# Mutating a minibinder against a methylsulfurylase

The target was 1-methylthio-D-xylulose 5-phosphate methylsulfurylase from Actinomycetota.

Target sequence: MSTSKYHVTQDEPHRWRNVEELVYKDEDGDATFKDVTRRVLFGEEHQEGMEVRYFEVDAGGHTTLEKHEHTHLVIPIKGKGSCLVGDEVLPLAIHDLVYVPSWAWHQFRAAESEVLGFLCMVKVKRDRPTLPTSEELTQMQSNPEVAAFIRY

Starting binder: QTARERIRDAIDRQVELLREALGDDVADAFLAEAEDNLNEALGGGSDFASDKEAFDARIQIKQLFRWTLFN

Here is the predicted structure of the unmutated complex.
């Protein structure tokens, strides 16, 4: 157990002491994401304005296809995957830097055979995400690379 | 089974998961908002008038679930 309030150590790679995991497995199509866990690493109590989370996406899983006003700063730190930002599908390498600007469509996907883990930094006070409408999905699907990538 | 019934079943499953993961207060707030959204989308009807309306209502509930769980 860490005895310092300033320092949180890992018990295992990408597993931090006293950091709770939020897990959801969608077996019934009730969610827009698949095989994602989240750990809040730095929250409001550490500083105003910013929250740092670690997301882990199991092989073949994906985050929600969404857009919103708040931005993401993302750093992959584990495994293999790709992401959509705007209309670009981008392969991810560990320690790449990904900037998701305001109102850009985005989605992160793990590789089919390997997990993807990434740090994600957002503002604490943030807007609710927007999911694509039927019309927006049709528009995205007019781009073959985007059509092949998105999951919803 | 109607589209309304399928969406209600999904809400019930989501509520159970939220209650287990995040506690009663979060689950109850989600249920209240989800029920309001479903009732508004139905506009007083017993089911949706079209597949598009049902799809849009389901997306709205999924959005609320995603927000509630992974805010």
């Amino acid at each position: 157990m860490s005895t310092s309030k300033y320092h949180v150590t890992q018990d295992e790679p990408h597993r931090w002491r006293n950091v709770e995991e939020l897990v959801y497995k969608d077996e019934d199509g009730d969610a827009t994401f698949k095989d994602v866990t989240r750990r809040v690493l730095f929250g409001e109590e550490h500083q105003e304005g910013m929250e740092v989370r670690y997301f882990e996406v199991d092989a073949g899983g994906h985050t929600t296809l969404e857009k919103h006003e708040h931005t993401h700063l993302v750093i992959p730190i584990k495994g293999k995957g790709s992401c959509l930002v705007g209309d670009e599908v981008l392969p991810l390498a560990i320690h790449d830097l990904v900037y998701v600007p305001s109102w850009a469509w985005h989605q992160f996907r793990a590789a089919e055979s390997e997990v993807l883990g990434f740090l994600c930094m957002v503002k604490v006070k943030r807007d609710r995400p927007t999911l694509p409408t039927s019309e927006e999905l049709t528009q995205m699907q007019s781009n073959p690379e985007v059509a092949a990538f998105i999951r919803y | 089974q109607t589209a309304r019934e399928r969406i209600r079943d999904a809400i019930d499953r989501q509520v159970e998961l939220l209650r287990e993961a995040l506690g009663d207060d979060v689950a109850d707030a989600f249920l209240a908002e989800a029920e309001d959204n479903l009732n508004e989308a139905l506009g007083g009807g017993s089911d949706f008038a079209s597949d598009k309306e049902a799809f849009d209502a389901r997306i709205q509930i999924k959005q609320l679930f995603r927000w509630t769980l992974f805010n």

All structures and binding effects here came from computation, not experiment.

## Design 1

W67F shrank the binder's Trp67, which lay against target Asp127, Arg128 and Pro129. Predicted binding was essentially unchanged, so the starting binder remained the template. Phe67 still reached Arg128 and Pro129, suggesting that a smaller ring sufficed.

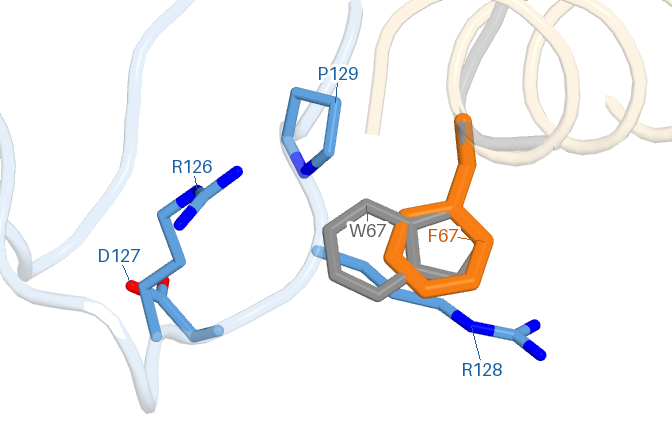
W67F beside target Arg126 to Pro129, with the old side chain gray, the new one orange and target residues blue. In every panel, a dashed line is a polar contact in that particular model; the description keeps to bonds found in a majority of the models.

## Design 2

E33K, F55Q and F65M replaced a glutamate paired with target Arg128, a ring on target Ser134 and another on target Tyr24 and Ala31. Predicted binding was sharply reduced, with no reliable pose. Charge repulsion or the loss of either ring could have been responsible.

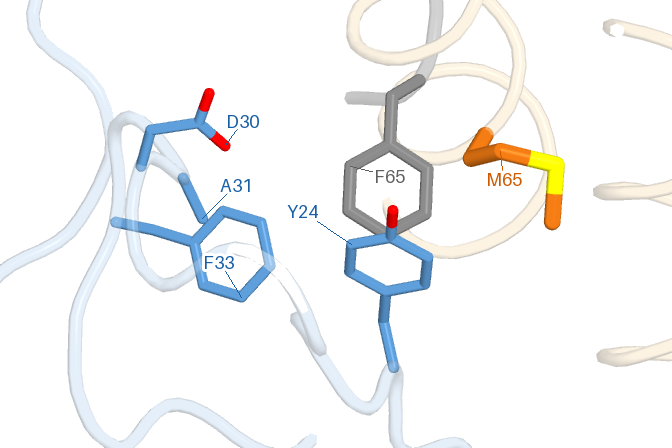
F65M near target Tyr24, Asp30, Ala31 and Phe33.

## Design 3

R13H, L17I and L69D changed an arginine salt-bridged to target Asp28 and Asp30, a leucine on target Tyr24, and a leucine on target Leu22, Tyr24 and Phe33. The trio reduced predicted binding and left the pose uncertain. Putting aspartate against a hydrophobic patch was a plausible cause, though not isolated.

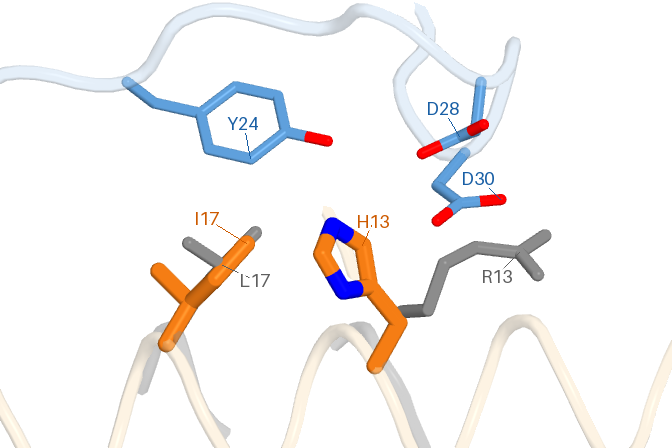
R13H and L17I laid onto the template's pose, near target Tyr24, Asp28 and Asp30.

## Design 4

R13F alone removed the arginine that paired with target Asp28 and Asp30. Predicted binding stayed about level, and the template stood. Phe13 rested on Asp28, while binder Gln14 lost contact with Asp30. Apparently those salt bridges were dispensable.

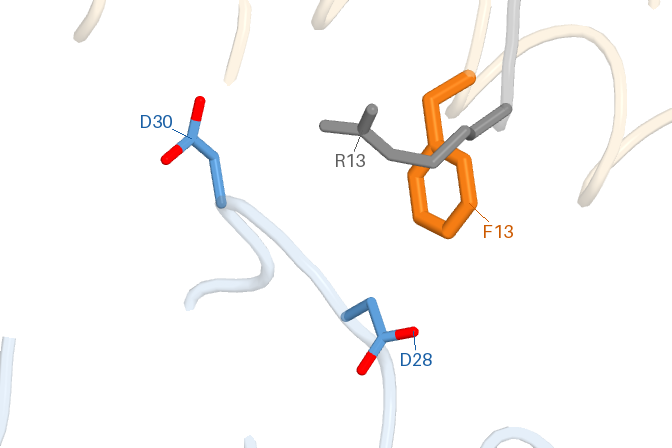
R13F beside target Asp28 and Asp30.

## Design 5

This design combined Q14L, E40R, I59M and R66Y. Binder Gln14 had hydrogen-bonded to the backbone of target Asp30, Glu40 had no steady partner, and Ile59 touched target Leu131. Binder Arg66 lay on target Phe33, Thr64 and Pro129 and formed a salt bridge with target Glu66.

Predicted binding improved, making this the template. Tyr66 kept that packing and hydrogen-bonded to Glu66, so a ring with a polar tip seemed to suit the mixed surface. Leu14 and Met59 retained their neighbours, and Arg40 made no lasting contact. Binder Lys52, Phe55 and Asp56 gained contacts with target Ser134, Tyr152 and Thr133, respectively. No single mutation could yet be credited.

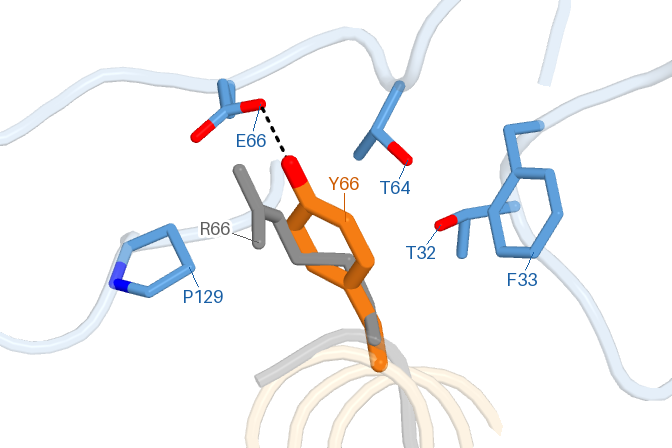
R66Y among target Phe33, Thr64, Glu66 and Pro129.

## Design 6

M59I restored isoleucine where the template's methionine met target Leu131. This reduced predicted binding, and no dependable pose emerged. Methionine's flexible, unbranched chain probably fitted Leu131 better, implying that it had contributed to the previous gain.

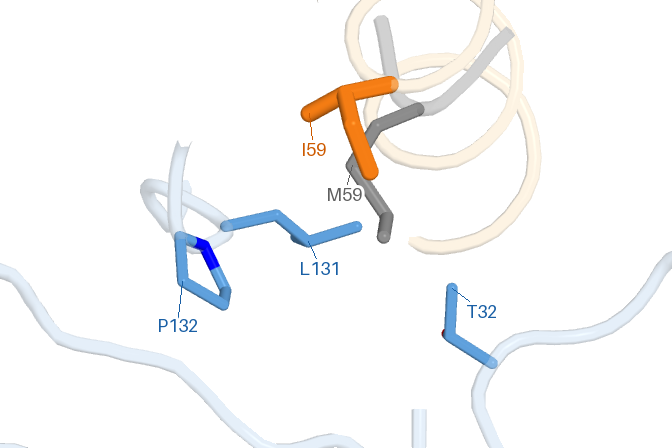
M59I near target Thr32, Leu131 and Pro132.

## Design 7

L17H, K52P and Q60K altered a leucine on target Tyr24, a lysine on target Ser134 and a glutamine without a steady partner. Predicted binding was reduced. The binder shifted: His17 and Lys60 had no stable contacts, Pro52 only grazed Ser134, and Arg13 lost its salt bridges. New packing by binder Phe48 on target Ser134, Leu137 and Tyr152 evidently did not compensate.

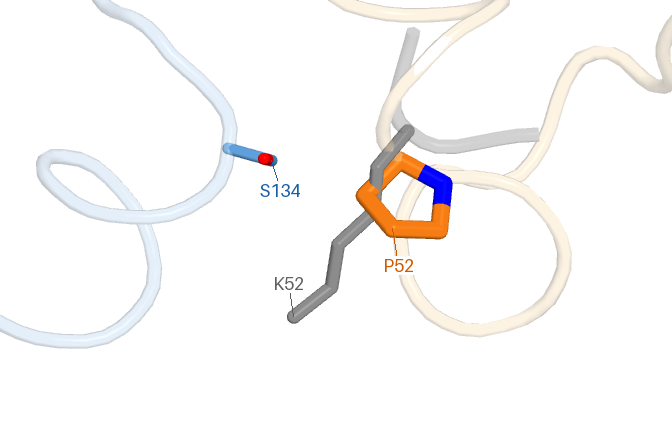
K52P beside target Ser134.

## Design 8

K52P by itself replaced the lysine resting on target Ser134. The result was reduced predicted binding and an unreliable pose. In this template, losing the lysine's reach or placing proline in the third helix may have unsettled the fit.

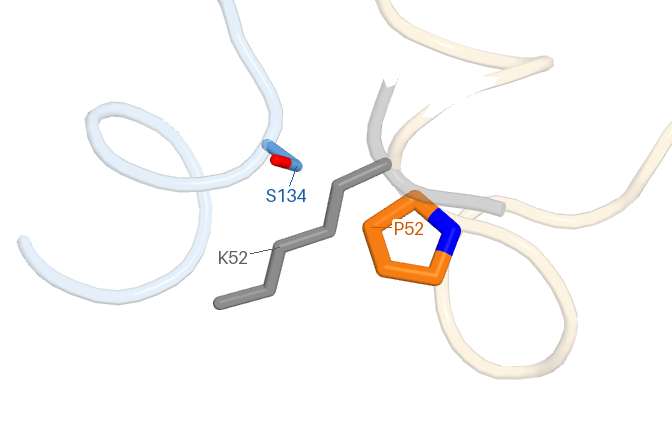
K52P and target Ser134.

## Design 9

L14N, K62A, F65I and L69Y came together. Binder Leu14 had touched target Asp30, while Lys62 lay on Asp30 and Thr32 and hydrogen-bonded to the target's Gly29 backbone. Phe65 met target Tyr24, and Leu69 met target Leu22, Tyr24 and Phe33.

Predicted binding was greatly reduced, with no trustworthy pose. Trimming some side chains while enlarging another probably spoiled the fit along this stretch.

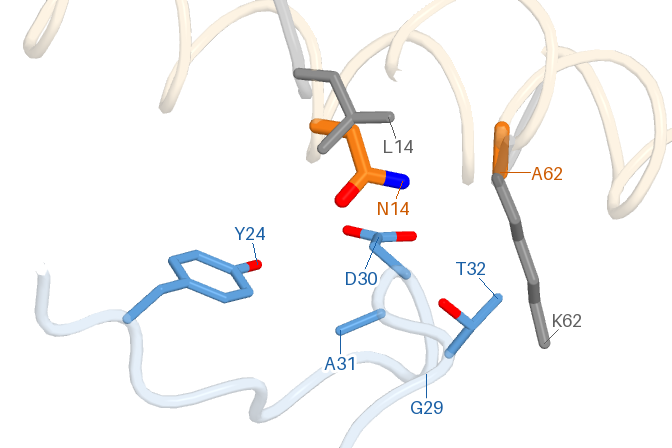
K62A and L14N laid onto the template's pose, near target Tyr24 and Gly29 to Thr32.

## Design 10

G45R and Q60K added positive charges at a loop position and a helix position, neither in steady contact with the target. The pair improved predicted binding and became the template.

Neither new side chain found a partner. Binder Gln63 moved its hydrogen bond from the backbone of target Pro129 to that of Leu131, and Phe65 gained target Ala31 and Phe33, while binder Glu33 lost its salt bridge. Long-range attraction to the acidic target was one possible explanation.

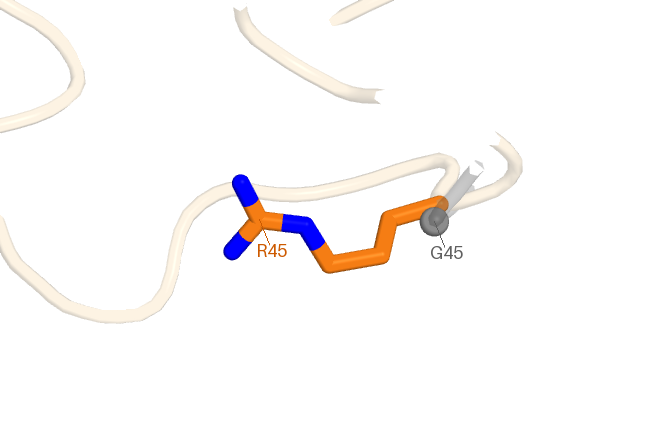
G45R, with the old binder laid onto the new pose and no target residue close enough to draw.

## Design 11

E16R changed a glutamate with no steady contact, and K52P removed a lysine that now both touched target Ser134 and paired with target Glu135. Predicted binding was heavily reduced, and the pose was unresolved. Losing that salt bridge may have mattered, but E16R's share was unknown.

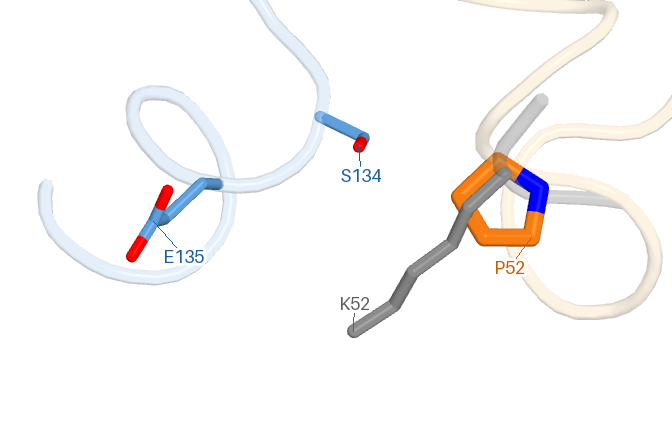
K52P near target Ser134 and Glu135.

## Design 12

K52S and M59I replaced the same lysine, on target Ser134 and Glu135, and the methionine on target Leu131. Together they reduced predicted binding. Ser52 scarcely reached Ser134 and made no salt bridge, while Ile59 still touched Leu131. As in design 6, isoleucine may have been the poorer fit.

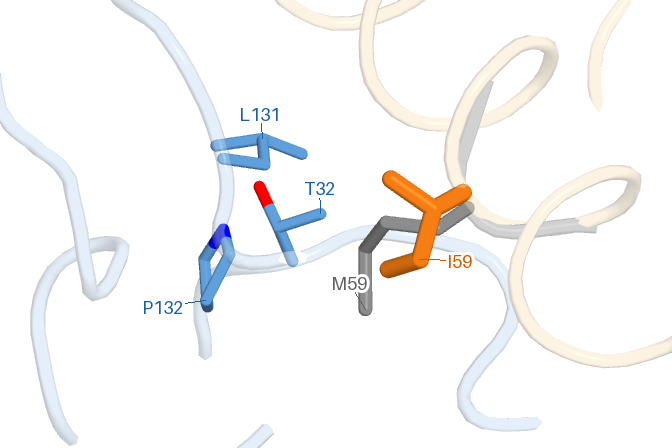
M59I beside target Thr32, Leu131 and Pro132.

## Design 13

N37R changed a second-helix asparagine that had no regular target contact. Predicted binding improved, and the mutation was kept. Arg37 had no steady partner either, although binder Arg13 gained packing on target Asp30, and Leu17 on target Asp26. A charge effect or a more stable helix could have accounted for this indirect benefit.

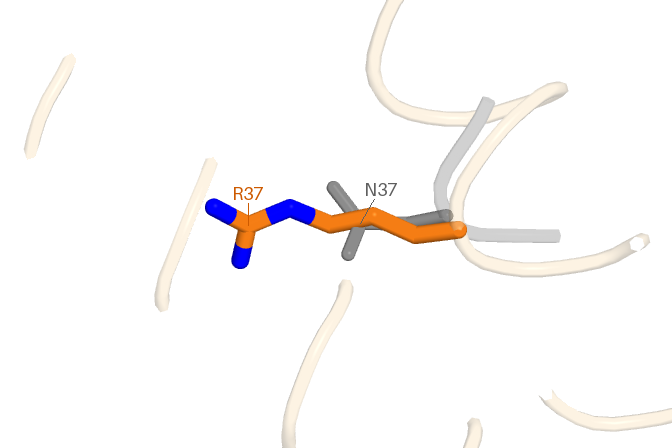
N37R, with no target residue near enough to show.

## Design 14

L17H, L31R and K52P replaced a leucine now on target Asp26, a leucine without steady contacts and the lysine on target Ser134. With these, predicted binding improved, and all three entered the template.

His17 lay against target Tyr24, Arg31 had no lasting partner, and Pro52 only brushed Ser134. The contacts did not explain the gain. Since L17H and K52P had both appeared in weaker designs, their effects probably depended on the surrounding sequence.

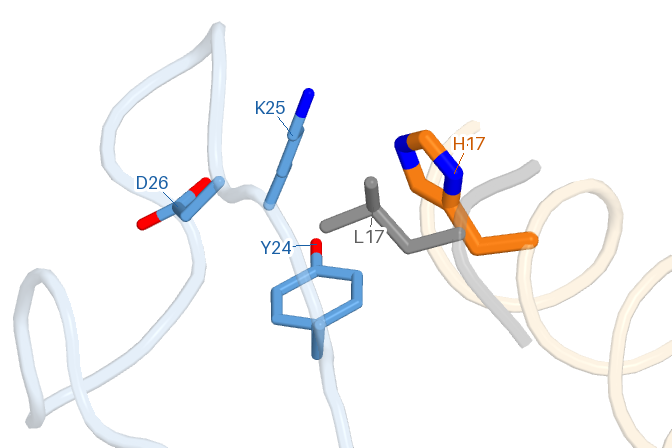
L17H near target Tyr24, Lys25 and Asp26.

## Design 15

H17Y, F55Y and F65L altered three binder rings. His17 had touched target Tyr24, Phe55 target Ser134, Leu137 and Tyr152, and Phe65 target Tyr24 and Ala31. Predicted binding was markedly reduced.

The replacements kept those neighbours, and Leu65 added target Asp30. However, binder Gln63 lost its hydrogen bond to target Leu131, and Leu69 left target Phe33. Leucine may have filled position 65 poorly, though either new tyrosine could also have hurt.

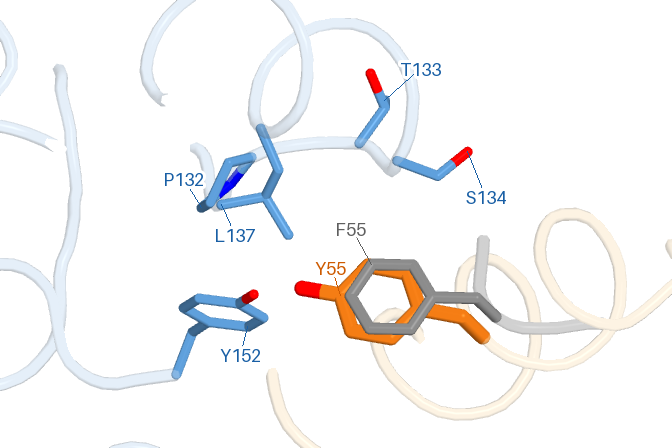
F55Y among target Pro132, Thr133, Ser134, Leu137 and Tyr152.

## Design 16

F65L and Y66T removed adjacent binder rings, the first on target Tyr24 and Ala31, the second on target Phe33, Thr64, Glu66 and Pro129. A large reduction in predicted binding followed, with no credible pose. Threonine was probably too short to replace tyrosine's packing and its hydrogen bond to Glu66. Every design lacking Phe65 had also fared much worse, always alongside other mutations.

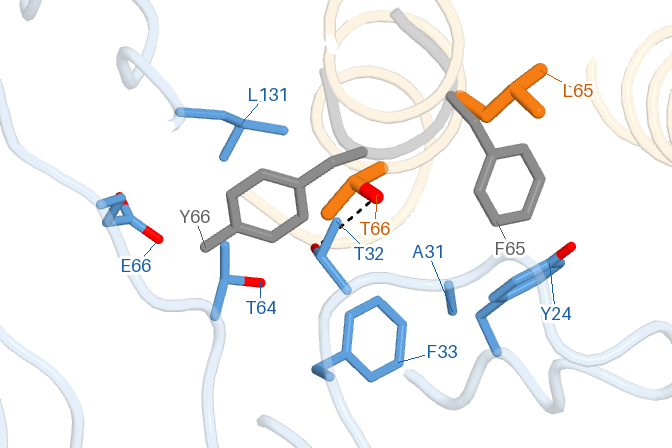
Y66T and F65L near target Tyr24, Ala31, Phe33, Thr64 and Glu66.

## Design 17

N39R changed an asparagine with no steady partner. F70M replaced a ring that lay on target Leu22, Phe33 and Arg38, at a position whose backbone hydrogen-bonded to Arg38. Predicted binding was improved, and both mutations were kept.

Met70 packed on target Pro129 instead, and Arg39 made no stable contact. Binder His17 and Phe65 left target Tyr24, with His17 now hydrogen-bonding to the backbone of target Lys25. Either the repacking or the added charge might have helped.

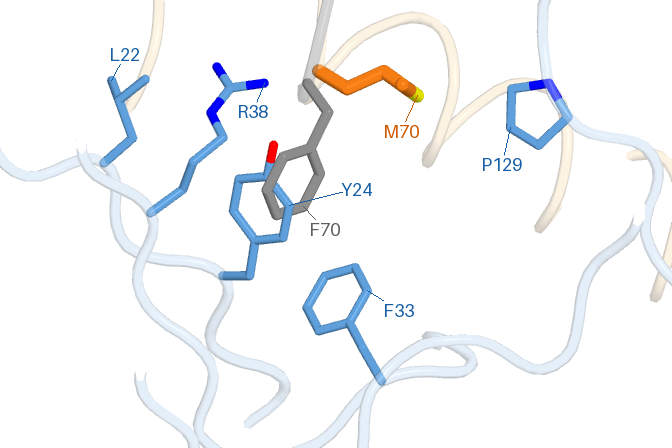
F70M near target Leu22, Tyr24, Phe33, Arg38 and Pro129.

## What the target wanted

Design 17 was the best overall, with a confidently modelled interface and predicted binding greatly improved over the start.

Final binder: QTARERIRDAIDRLVEHLREALGDDVADAFRAEAEDRLRRALGGRSDFASDPEAFDARMKIKQLFYWTLMN

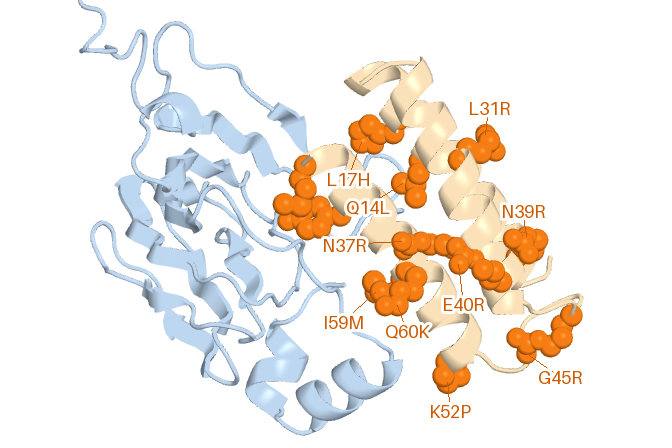
The final complex, with the target pale blue, the binder pale orange and side chains that differ from the start as orange spheres.

The binder's third helix carried most of the interface. The predictions favored Phe65, Tyr66 and Leu69 around target Phe33, with the tyrosine also hydrogen-bonding to target Glu66. They favored flexible methionine at 59 against target Leu131, the best-isolated packing preference, and retained Phe55 against target Leu137 and Tyr152. Target Pro129 accepted either tryptophan or phenylalanine at binder position 67, and was also covered by Met70.

Polar binder residues completed the fit: Asp56 bonded to target Ser134, Gln63 to the backbone of target Leu131, and Arg58 to target Asp30, beside which Lys62 packed. Arg13's salt bridges seemed optional.

Away from direct contact, the predictions tended to favor positive charge at binder positions 31, 37, 39, 40, 45 and 60, though only N37R was tested alone and designs containing E16R or E33K did badly. They argued against isoleucine at 59 and, from combined mutations only, against replacing Phe55 or Phe65, shrinking Lys62 or Tyr66, or putting aspartate or tyrosine at 69. Proline at 52 was tolerated in just one background and should not be assumed to help.